User: The target is an AsnC family transcriptional regulator from Micropruina.

Target sequence: MESTDRQILTLLAKDGRMSYTDIGRETGLSTSAAQQRVRRLEQRGLITGYRAEISAEALGLVLTAFIALKGSDPATDDQIPERLAHLNNIVSCYSVAGDASYILIVQVETPAELEALLAQIRIAAGVSTLTTLVLSVPYRDRVVL

Starting binder: GEEERKRRKTEELIYLLKVYISLERIGGSEQTKSELRENARVFAARNGLDLAAVYARAEEEMQ

The predicted pose of the binder on its target:
Amino acid sequence: MESTDRQILTLLAKDGRMSYTDIGRETGLSTSAAQQRVRRLEQRGLITGYRAEISAEALGLVLTAFIALKGSDPATDDQIPERLAHLNNIVSCYSVAGDASYILIVQVETPAELEALLAQIRIAAGVSTLTTLVLSVPYRDRVVL
Amino acid sequence: GEEERKRRKTEELIYLLKVYISLERIGGSEQTKSELRENARVFAARNGLDLAAVYARAEEEMQ
Repeated sequence: MESTDRQILTLLAKDGRMSYTDIGRETGLSTSAAQQRVRRLEQRGLITGYRAEISAEALGLVLTAFIALKGSDPATDDQIPERLAHLNNIVSCYSVAGDASYILIVQVETPAELEALLAQIRIAAGVSTLTTLVLSVPYRDRVVL
Repeated sequence: GEEERKRRKTEELIYLLKVYISLERIGGSEQTKSELRENARVFAARNGLDLAAVYARAEEEMQ
């Protein structure tokens, strides 16, 4: 990866709303050259999108848990993510090695909602669940560049 | 130090126990309650915390 491209990615990872003028100032490019570079990074798939970072706490989603899933039927195990996709409180779904088939990250407002979500997961995917409550988050989603 | 580490771990255990106590009060499933009890038991043992004492404190804070 070219050093200017890495520099642009680093700037945008910290401030996705940084203007092309400011990117150019930081990198020694004109505004139009910075725009061209950013558009090329998007086209090449090095920048996959832009999203607001939304506080779960501000939305009242104060309970986070990891849910390990173990399917009862190996023949349908690969259908589990699709069967769970409609449950919006599942923020991540990982296919994992080891005893569990998947690990989910869920975010809910209350213990009652955690219970309801777990029941929905078990029914929708035909799985057993193992809950590990997240107690604190020292850091998350750090960018490696 | 050791005192500060123990304070932080006590606060985390209190948080976990408050979730557990909330589930007990609403009649949550035995499966979910059992999983959180095990979370609490392991966490308390790993950190040298008195689970019964911290449980009593969590109950008191929820009144």

Advisor: All structures and binding effects here are model predictions, not experimental findings.

User: Binder Asn39, in helix 2, hydrogen-bonds to the backbone of target Thr131 and Leu133. Which way does predicted affinity move with N39R?

Advisor: Downward. Arginine only grazes target Thr132, and binder Leu16 and Thr32 lose their packing. It is probably too long to meet the strand's backbone as the amide does.

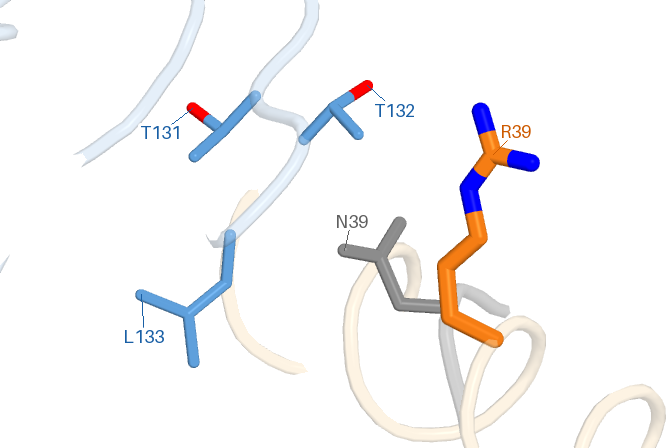
N39R beside target Thr131, Thr132 and Leu133, with the old side chain gray, the new one orange and target residues blue. Throughout, dashed lines are the polar contacts of just the one model drawn; the description keeps to bonds found in a majority of the models.

User: In helix 1, binder Leu16 rests against target Leu133 and Leu135, and Leu23 against target Pro111. Do L16K and L23I together help, hurt or make no difference?

Advisor: They hurt predicted binding badly, leaving no reliable pose. Lysine may bring charge into a nonpolar patch, or branched isoleucine may fit poorly; their effects cannot be separated.

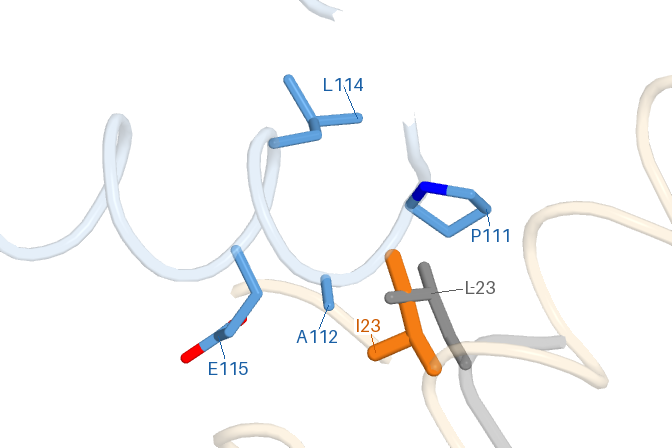
L23I near target Pro111, Ala112 and Glu115.

User: True or false: with L16V alone, at that same contact with target Leu133 and Leu135, predicted binding falls below the best design so far.

Advisor: False; it stays about level, and the starting design remains in place. Valine reaches only target Leu133. Binder Glu12 and Tyr15 lose hydrogen bonds, but new contacts, including binder Leu36 with target Leu133, may compensate.

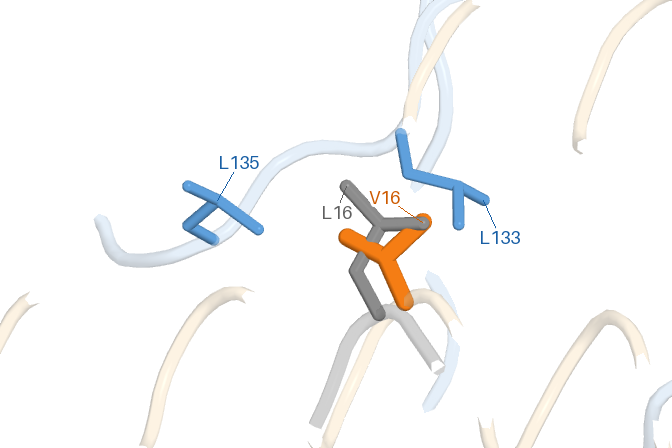
L16V beside target Leu133 and Leu135.

User: Does N39Q, replacing the asparagine bonded to the backbone of target Thr131 and Leu133, strengthen predicted binding?

Advisor: Yes, and this becomes the best design so far. Glutamine keeps the same backbone bonds, perhaps at a more comfortable reach. The contacts alone do not explain the gain, since binder Thr32 and Glu35 give up some interactions.

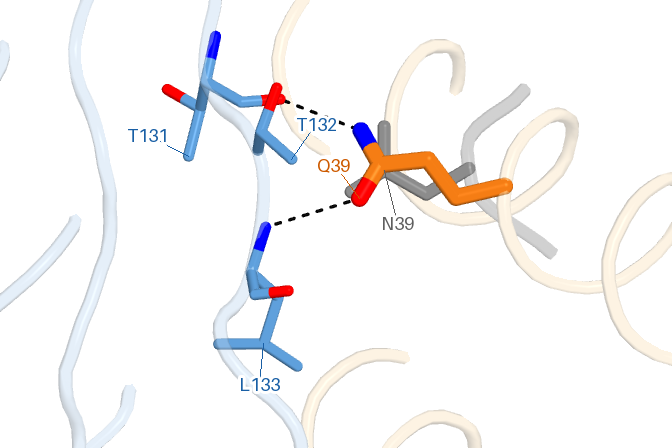
N39Q beside target Thr131, Thr132 and Leu133.

User: Binder Tyr15 bonds to the backbone of target Val62 and touches Leu133 and Leu135. The binder's loop residue Ser29 bonds to target Glu115. Where does computed affinity go with Y15W and S29T?

Advisor: Upward, so both carry forward. Tryptophan drops the hydrogen bond and lies against target Val62, Leu63 and Leu135. Threonine keeps serine's bonds and also nestles against Glu115. Either the broader ring or the added methyl could improve packing.

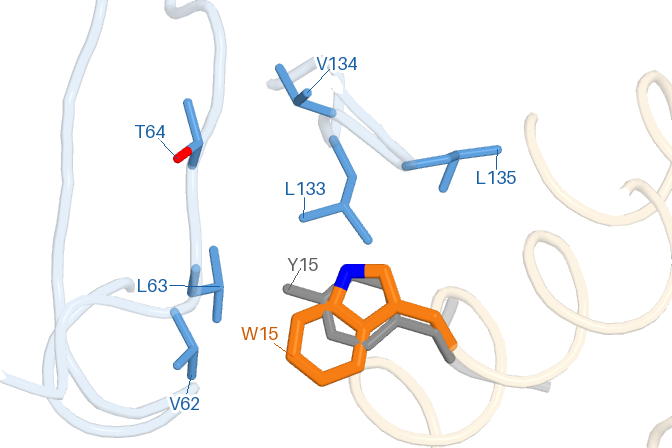
Y15W among target Val62, Leu63, Leu133 and Leu135.

User: Binder Leu23 now touches target Pro111 and Glu115, while Ile26 covers target Ala112. How do you rate L23E with I26G?

Advisor: They hurt predicted binding considerably. Glu23 keeps those neighbours but puts negative charge beside target Glu115, and Gly26 makes no lasting contact. Repulsion and lost packing could both contribute.

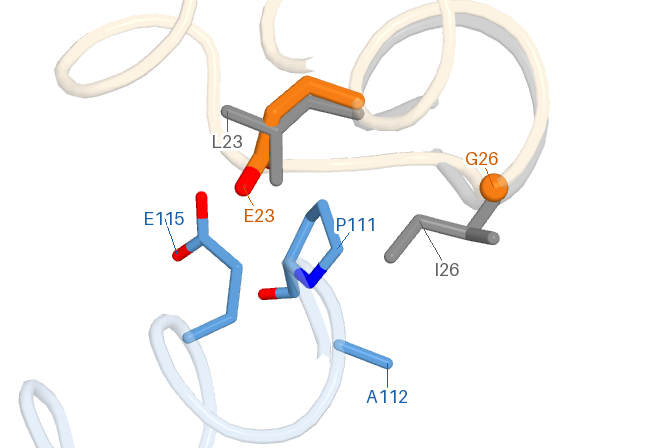
L23E and I26G near target Pro111, Ala112 and Glu115.

User: Binder Leu16 meets target Leu133 and Leu135, and Ser22 meets target Pro111. True or false: L16G with S22E is expected to bind less well than the best design so far.

Advisor: False; predicted binding improves, and both are kept. Gly16 hardly reaches the leucines, Glu22 still touches Pro111, and binder Leu36 gains contact with target Leu133. Removing bulk may let helix 2 settle closer, though glycine usually destabilizes helices and the gain could come from Glu22.

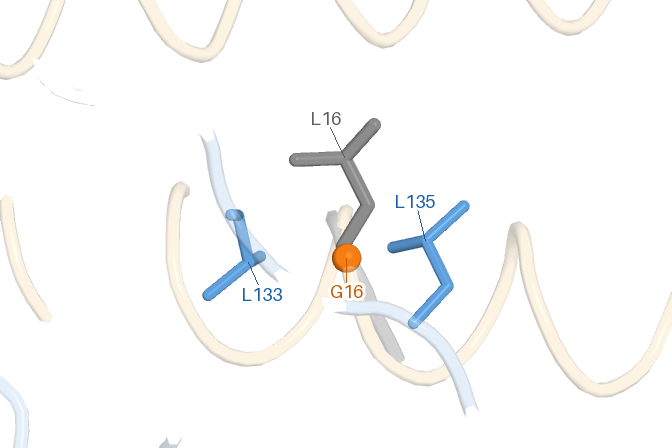
L16G beside target Leu133 and Leu135.

User: Binder Trp15 spans target Val62, Leu63 and Leu135, and Gly28, in the loop, just brushes target Glu115. Do W15F and G28E strengthen modelled binding?

Advisor: No, it gets much weaker. Phenylalanine retains only Leu135. Glu28 presses its like charge against Glu115, which loses contacts with binder Leu23, Thr29 and Thr32. Both the smaller ring and repulsion are plausible causes.

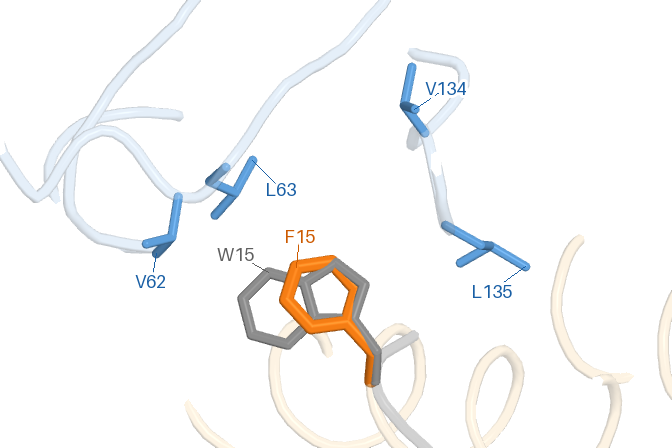
W15F near target Val62, Leu63 and Leu135.

User: Binder Gly16 skims target Leu133 and Leu135, and Gln39 bonds to the backbone of target Thr131 and Leu133. Which way do G16F and Q39L move predicted affinity?

Advisor: Sharply downward. Phe16 contacts both leucines, but Leu39's side chain cannot hydrogen-bond and scarcely meets the strand. Losing those bonds may be costly, and the new ring may crowd binder Trp15, which leaves target Val62.

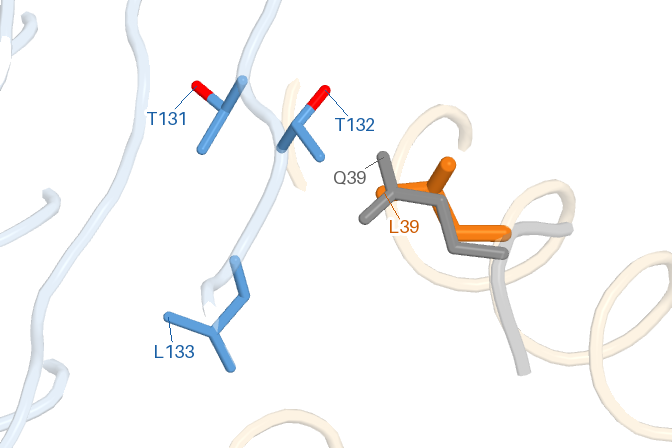
Q39L beside target Thr131, Thr132 and Leu133.

User: Binder Leu23 lies against target Pro111 and Glu115, with Gly28 at the edge of Glu115. Are L23K and G28N helpful, harmful or neutral?

Advisor: Very harmful in the prediction, which finds no dependable pose. Lysine might seem suited to Glu115, but may not replace leucine's nonpolar fit. The loop may also need glycine's flexibility.

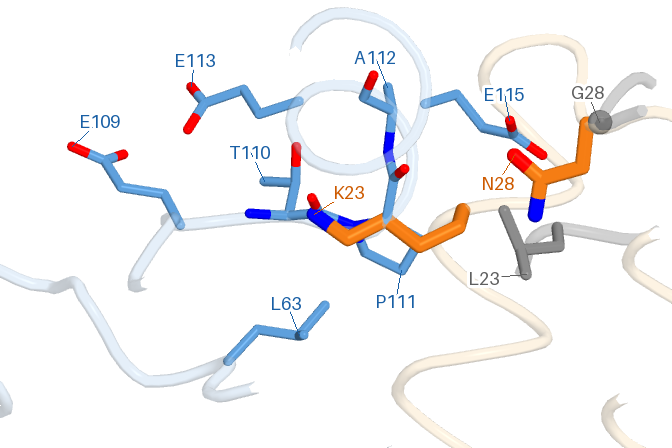
L23K and G28N, laid onto the earlier design's pose, near target Pro111, Ala112 and Glu115.

User: Binder Val19 sits among target Leu63, Pro111 and Leu133, and Gly28 brushes target Glu115. True or false: V19W with G28Y lowers predicted binding relative to the best design so far.

Advisor: True, by a wide margin, and the binder's placement becomes uncertain. Tryptophan may overfill valine's space, or tyrosine may disturb the loop.

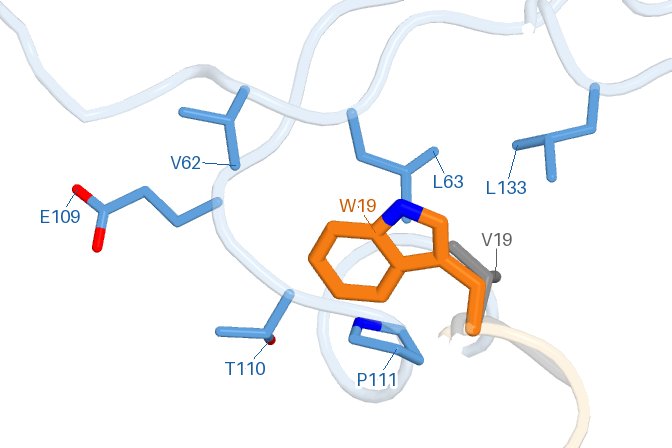
V19W among target Leu63, Pro111 and Leu133.

User: Binder Glu22 touches target Pro111, and Gly28 borders target Glu115. Does E22V with G28E strengthen expected binding?

Advisor: No, it weakens greatly. Val22 keeps the Pro111 contact, while Glu28 again crowds Glu115, loosening its contacts with binder Leu23 and Thr29. The recurrence points toward charge repulsion, although G28E is never tested alone.

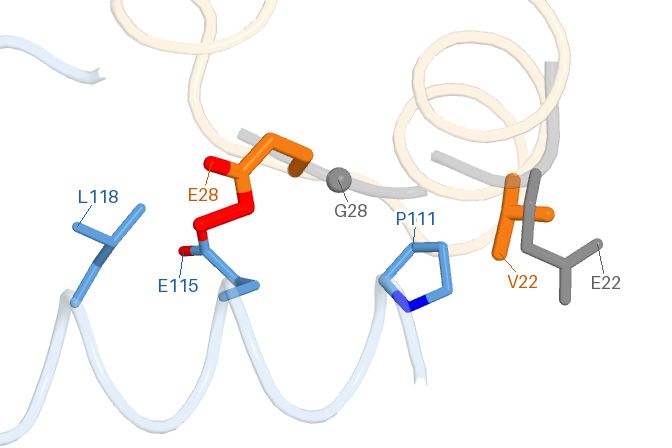
G28E and E22V near target Pro111, Glu115 and Leu118.

User: Binder Glu12 touches target Leu135 and bonds to Ser136, while Leu23 meets target Pro111 and Glu115. What happens to computed affinity with E12Q and L23Q?

Advisor: It falls steeply. Both glutamines keep the old contacts, and Gln23 adds a bond to Pro111's backbone, so the contacts do not explain the drop. Burying a polar group at 23 or losing the charge at 12 might matter.

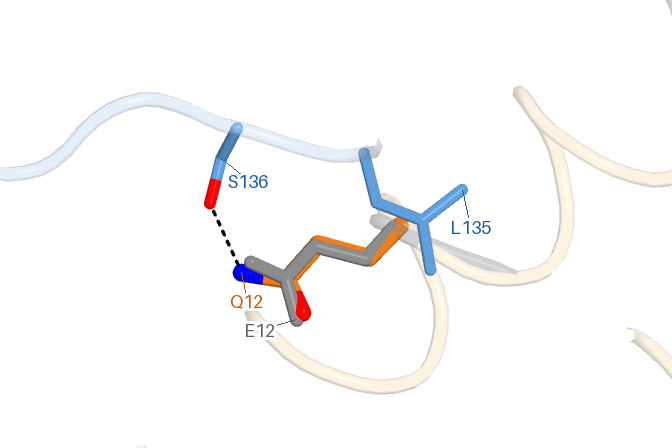
E12Q beside target Leu135 and Ser136.

User: Binder Glu35, in helix 2, leans on target Leu130 and bonds to the backbone of target Thr131. How does E35S rate?

Advisor: It hurts predicted binding. Serine makes only glancing contact with either residue, and is probably too short to supply the packing and the hydrogen bond.

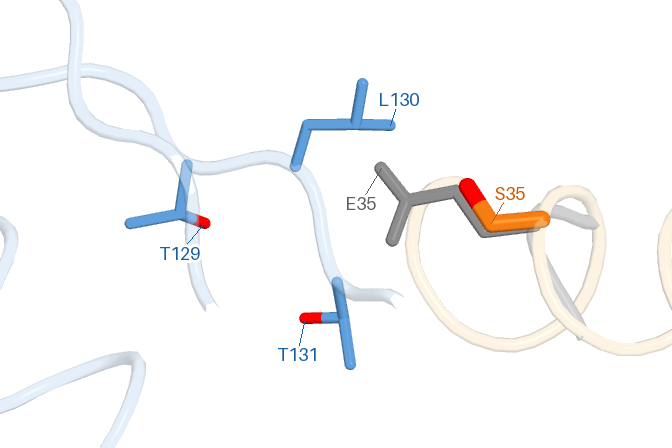
E35S beside target Thr129, Leu130 and Thr131.

User: Binder Thr29 touches target Glu115 and bonds to it through both backbone and side chain, while Glu35 engages target Leu130 and Thr131. True or false: T29N with E35H is predicted to trail the best design so far.

Advisor: True, and by a lot. Asn29 keeps only its backbone bond, and His35 touches Leu130 without bonding to Thr131. Binder Gln31 and Thr32 also lose bonds to target Thr129 and Glu115, respectively. Both polar networks appear sensitive to side-chain shape.

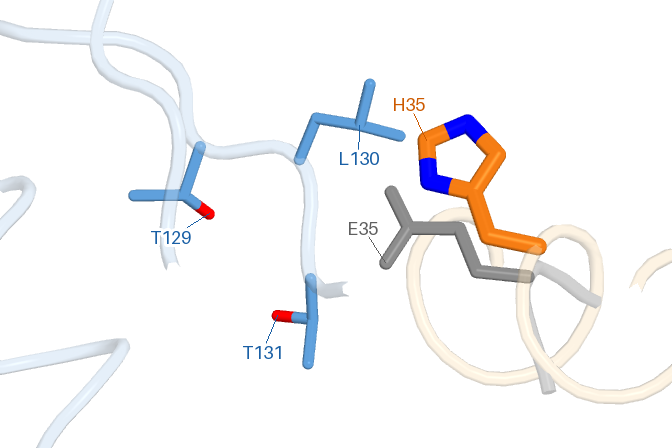
E35H beside target Thr129, Leu130 and Thr131.

User: Binder Leu23 touches target Pro111 and Glu115, and Thr29 bonds to that glutamate. Do L23R and T29R strengthen modelled binding?

Advisor: No, it becomes far weaker, with no trustworthy pose. Although opposite in charge to Glu115, the arginines may be too bulky to reproduce the close fit there.

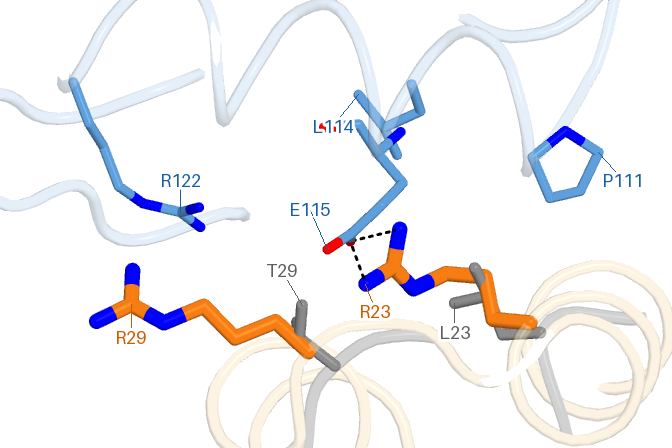
L23R and T29R near target Pro111, Glu115 and Arg122.

User: Binder Glu35 engages target Leu130 and Thr131, and Leu36 rests on target Leu133. In which direction do E35D and L36K shift predicted affinity?

Advisor: Far downward. Aspartate keeps Leu130 but loses the Thr131 bond, and Lys36 has no stable target contact. Shorter reach at 35 and charge at a nonpolar site could each be responsible.

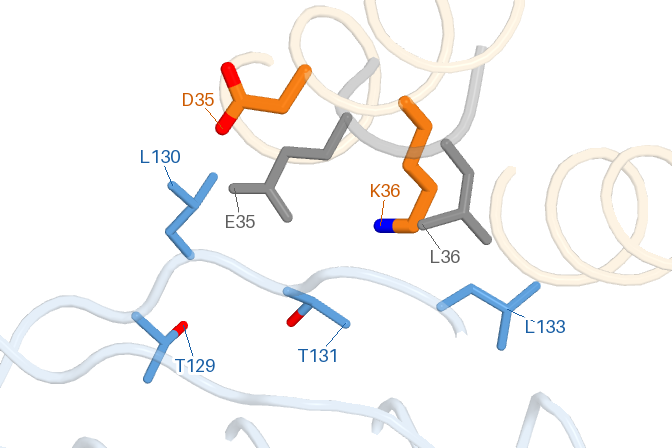
E35D and L36K near target Leu130, Thr131 and Leu133.

User: Binder Val19 contacts target Leu63, Pro111 and Leu133, and Ile26 contacts target Ala112. Do V19Y and I26W help, hurt or change nothing?

Advisor: They hurt predicted binding severely. Tyr19 trades target Leu133 for Thr110, Trp26 extends to target Glu115, and binder Leu36 loses Leu133. The large rings may prop the helices away from the target's strand.

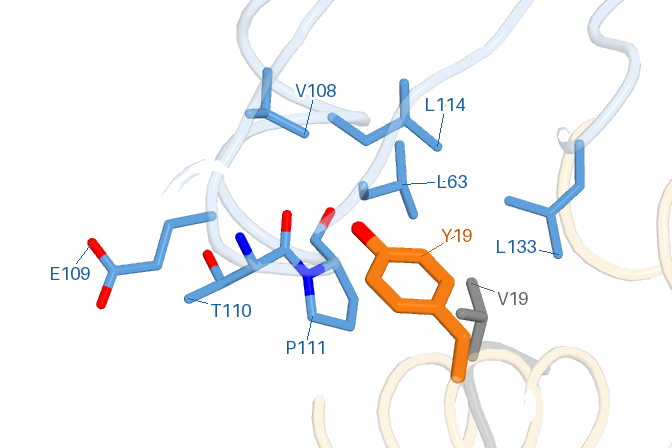
V19Y among target Leu63, Thr110, Pro111 and Leu133.

User: Which design is best overall, and what does this target want from a binder?

Advisor: The best carries Y15W, L16G, S22E, S29T and N39Q. It has a confidently modelled interface and is predicted to bind far better than the start.

Final binder: GEEERKRRKTEELIWGLKVYIELERIGGTEQTKSELREQARVFAARNGLDLAAVYARAEEEMQ

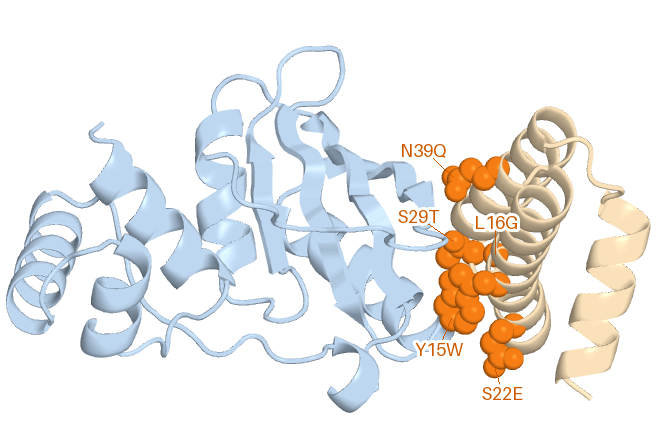
The final complex, with the target pale blue, the binder pale orange and side chains that differ from the start as orange spheres.

The predictions favor nonpolar cover for target Val62, Leu63, Leu133 and Leu135, supplied by a broad ring at binder position 15, compact Val19, Leu36 and Phe43. Position 16 can be small. Binder Leu23 and Ile26 cover target Pro111 and Ala112, with Glu22 alongside and Glu12 bonding to target Ser136.

They also favor polar side chains of the proper length. Binder Glu35 and Gln39 reach the target's backbone at Thr131 and Leu133, while small hydroxyl-bearing Thr29 and Thr32 hold target Glu115 next to an unchanged Gly28.

Single substitutions argue against arginine at 39 and serine at 35. Paired substitutions, whose effects are less certain, suggest avoiding large rings at 19, replacements for Leu23 or Gly28, lysine at 36, and either extra negative charge or long basic side chains beside target Glu115.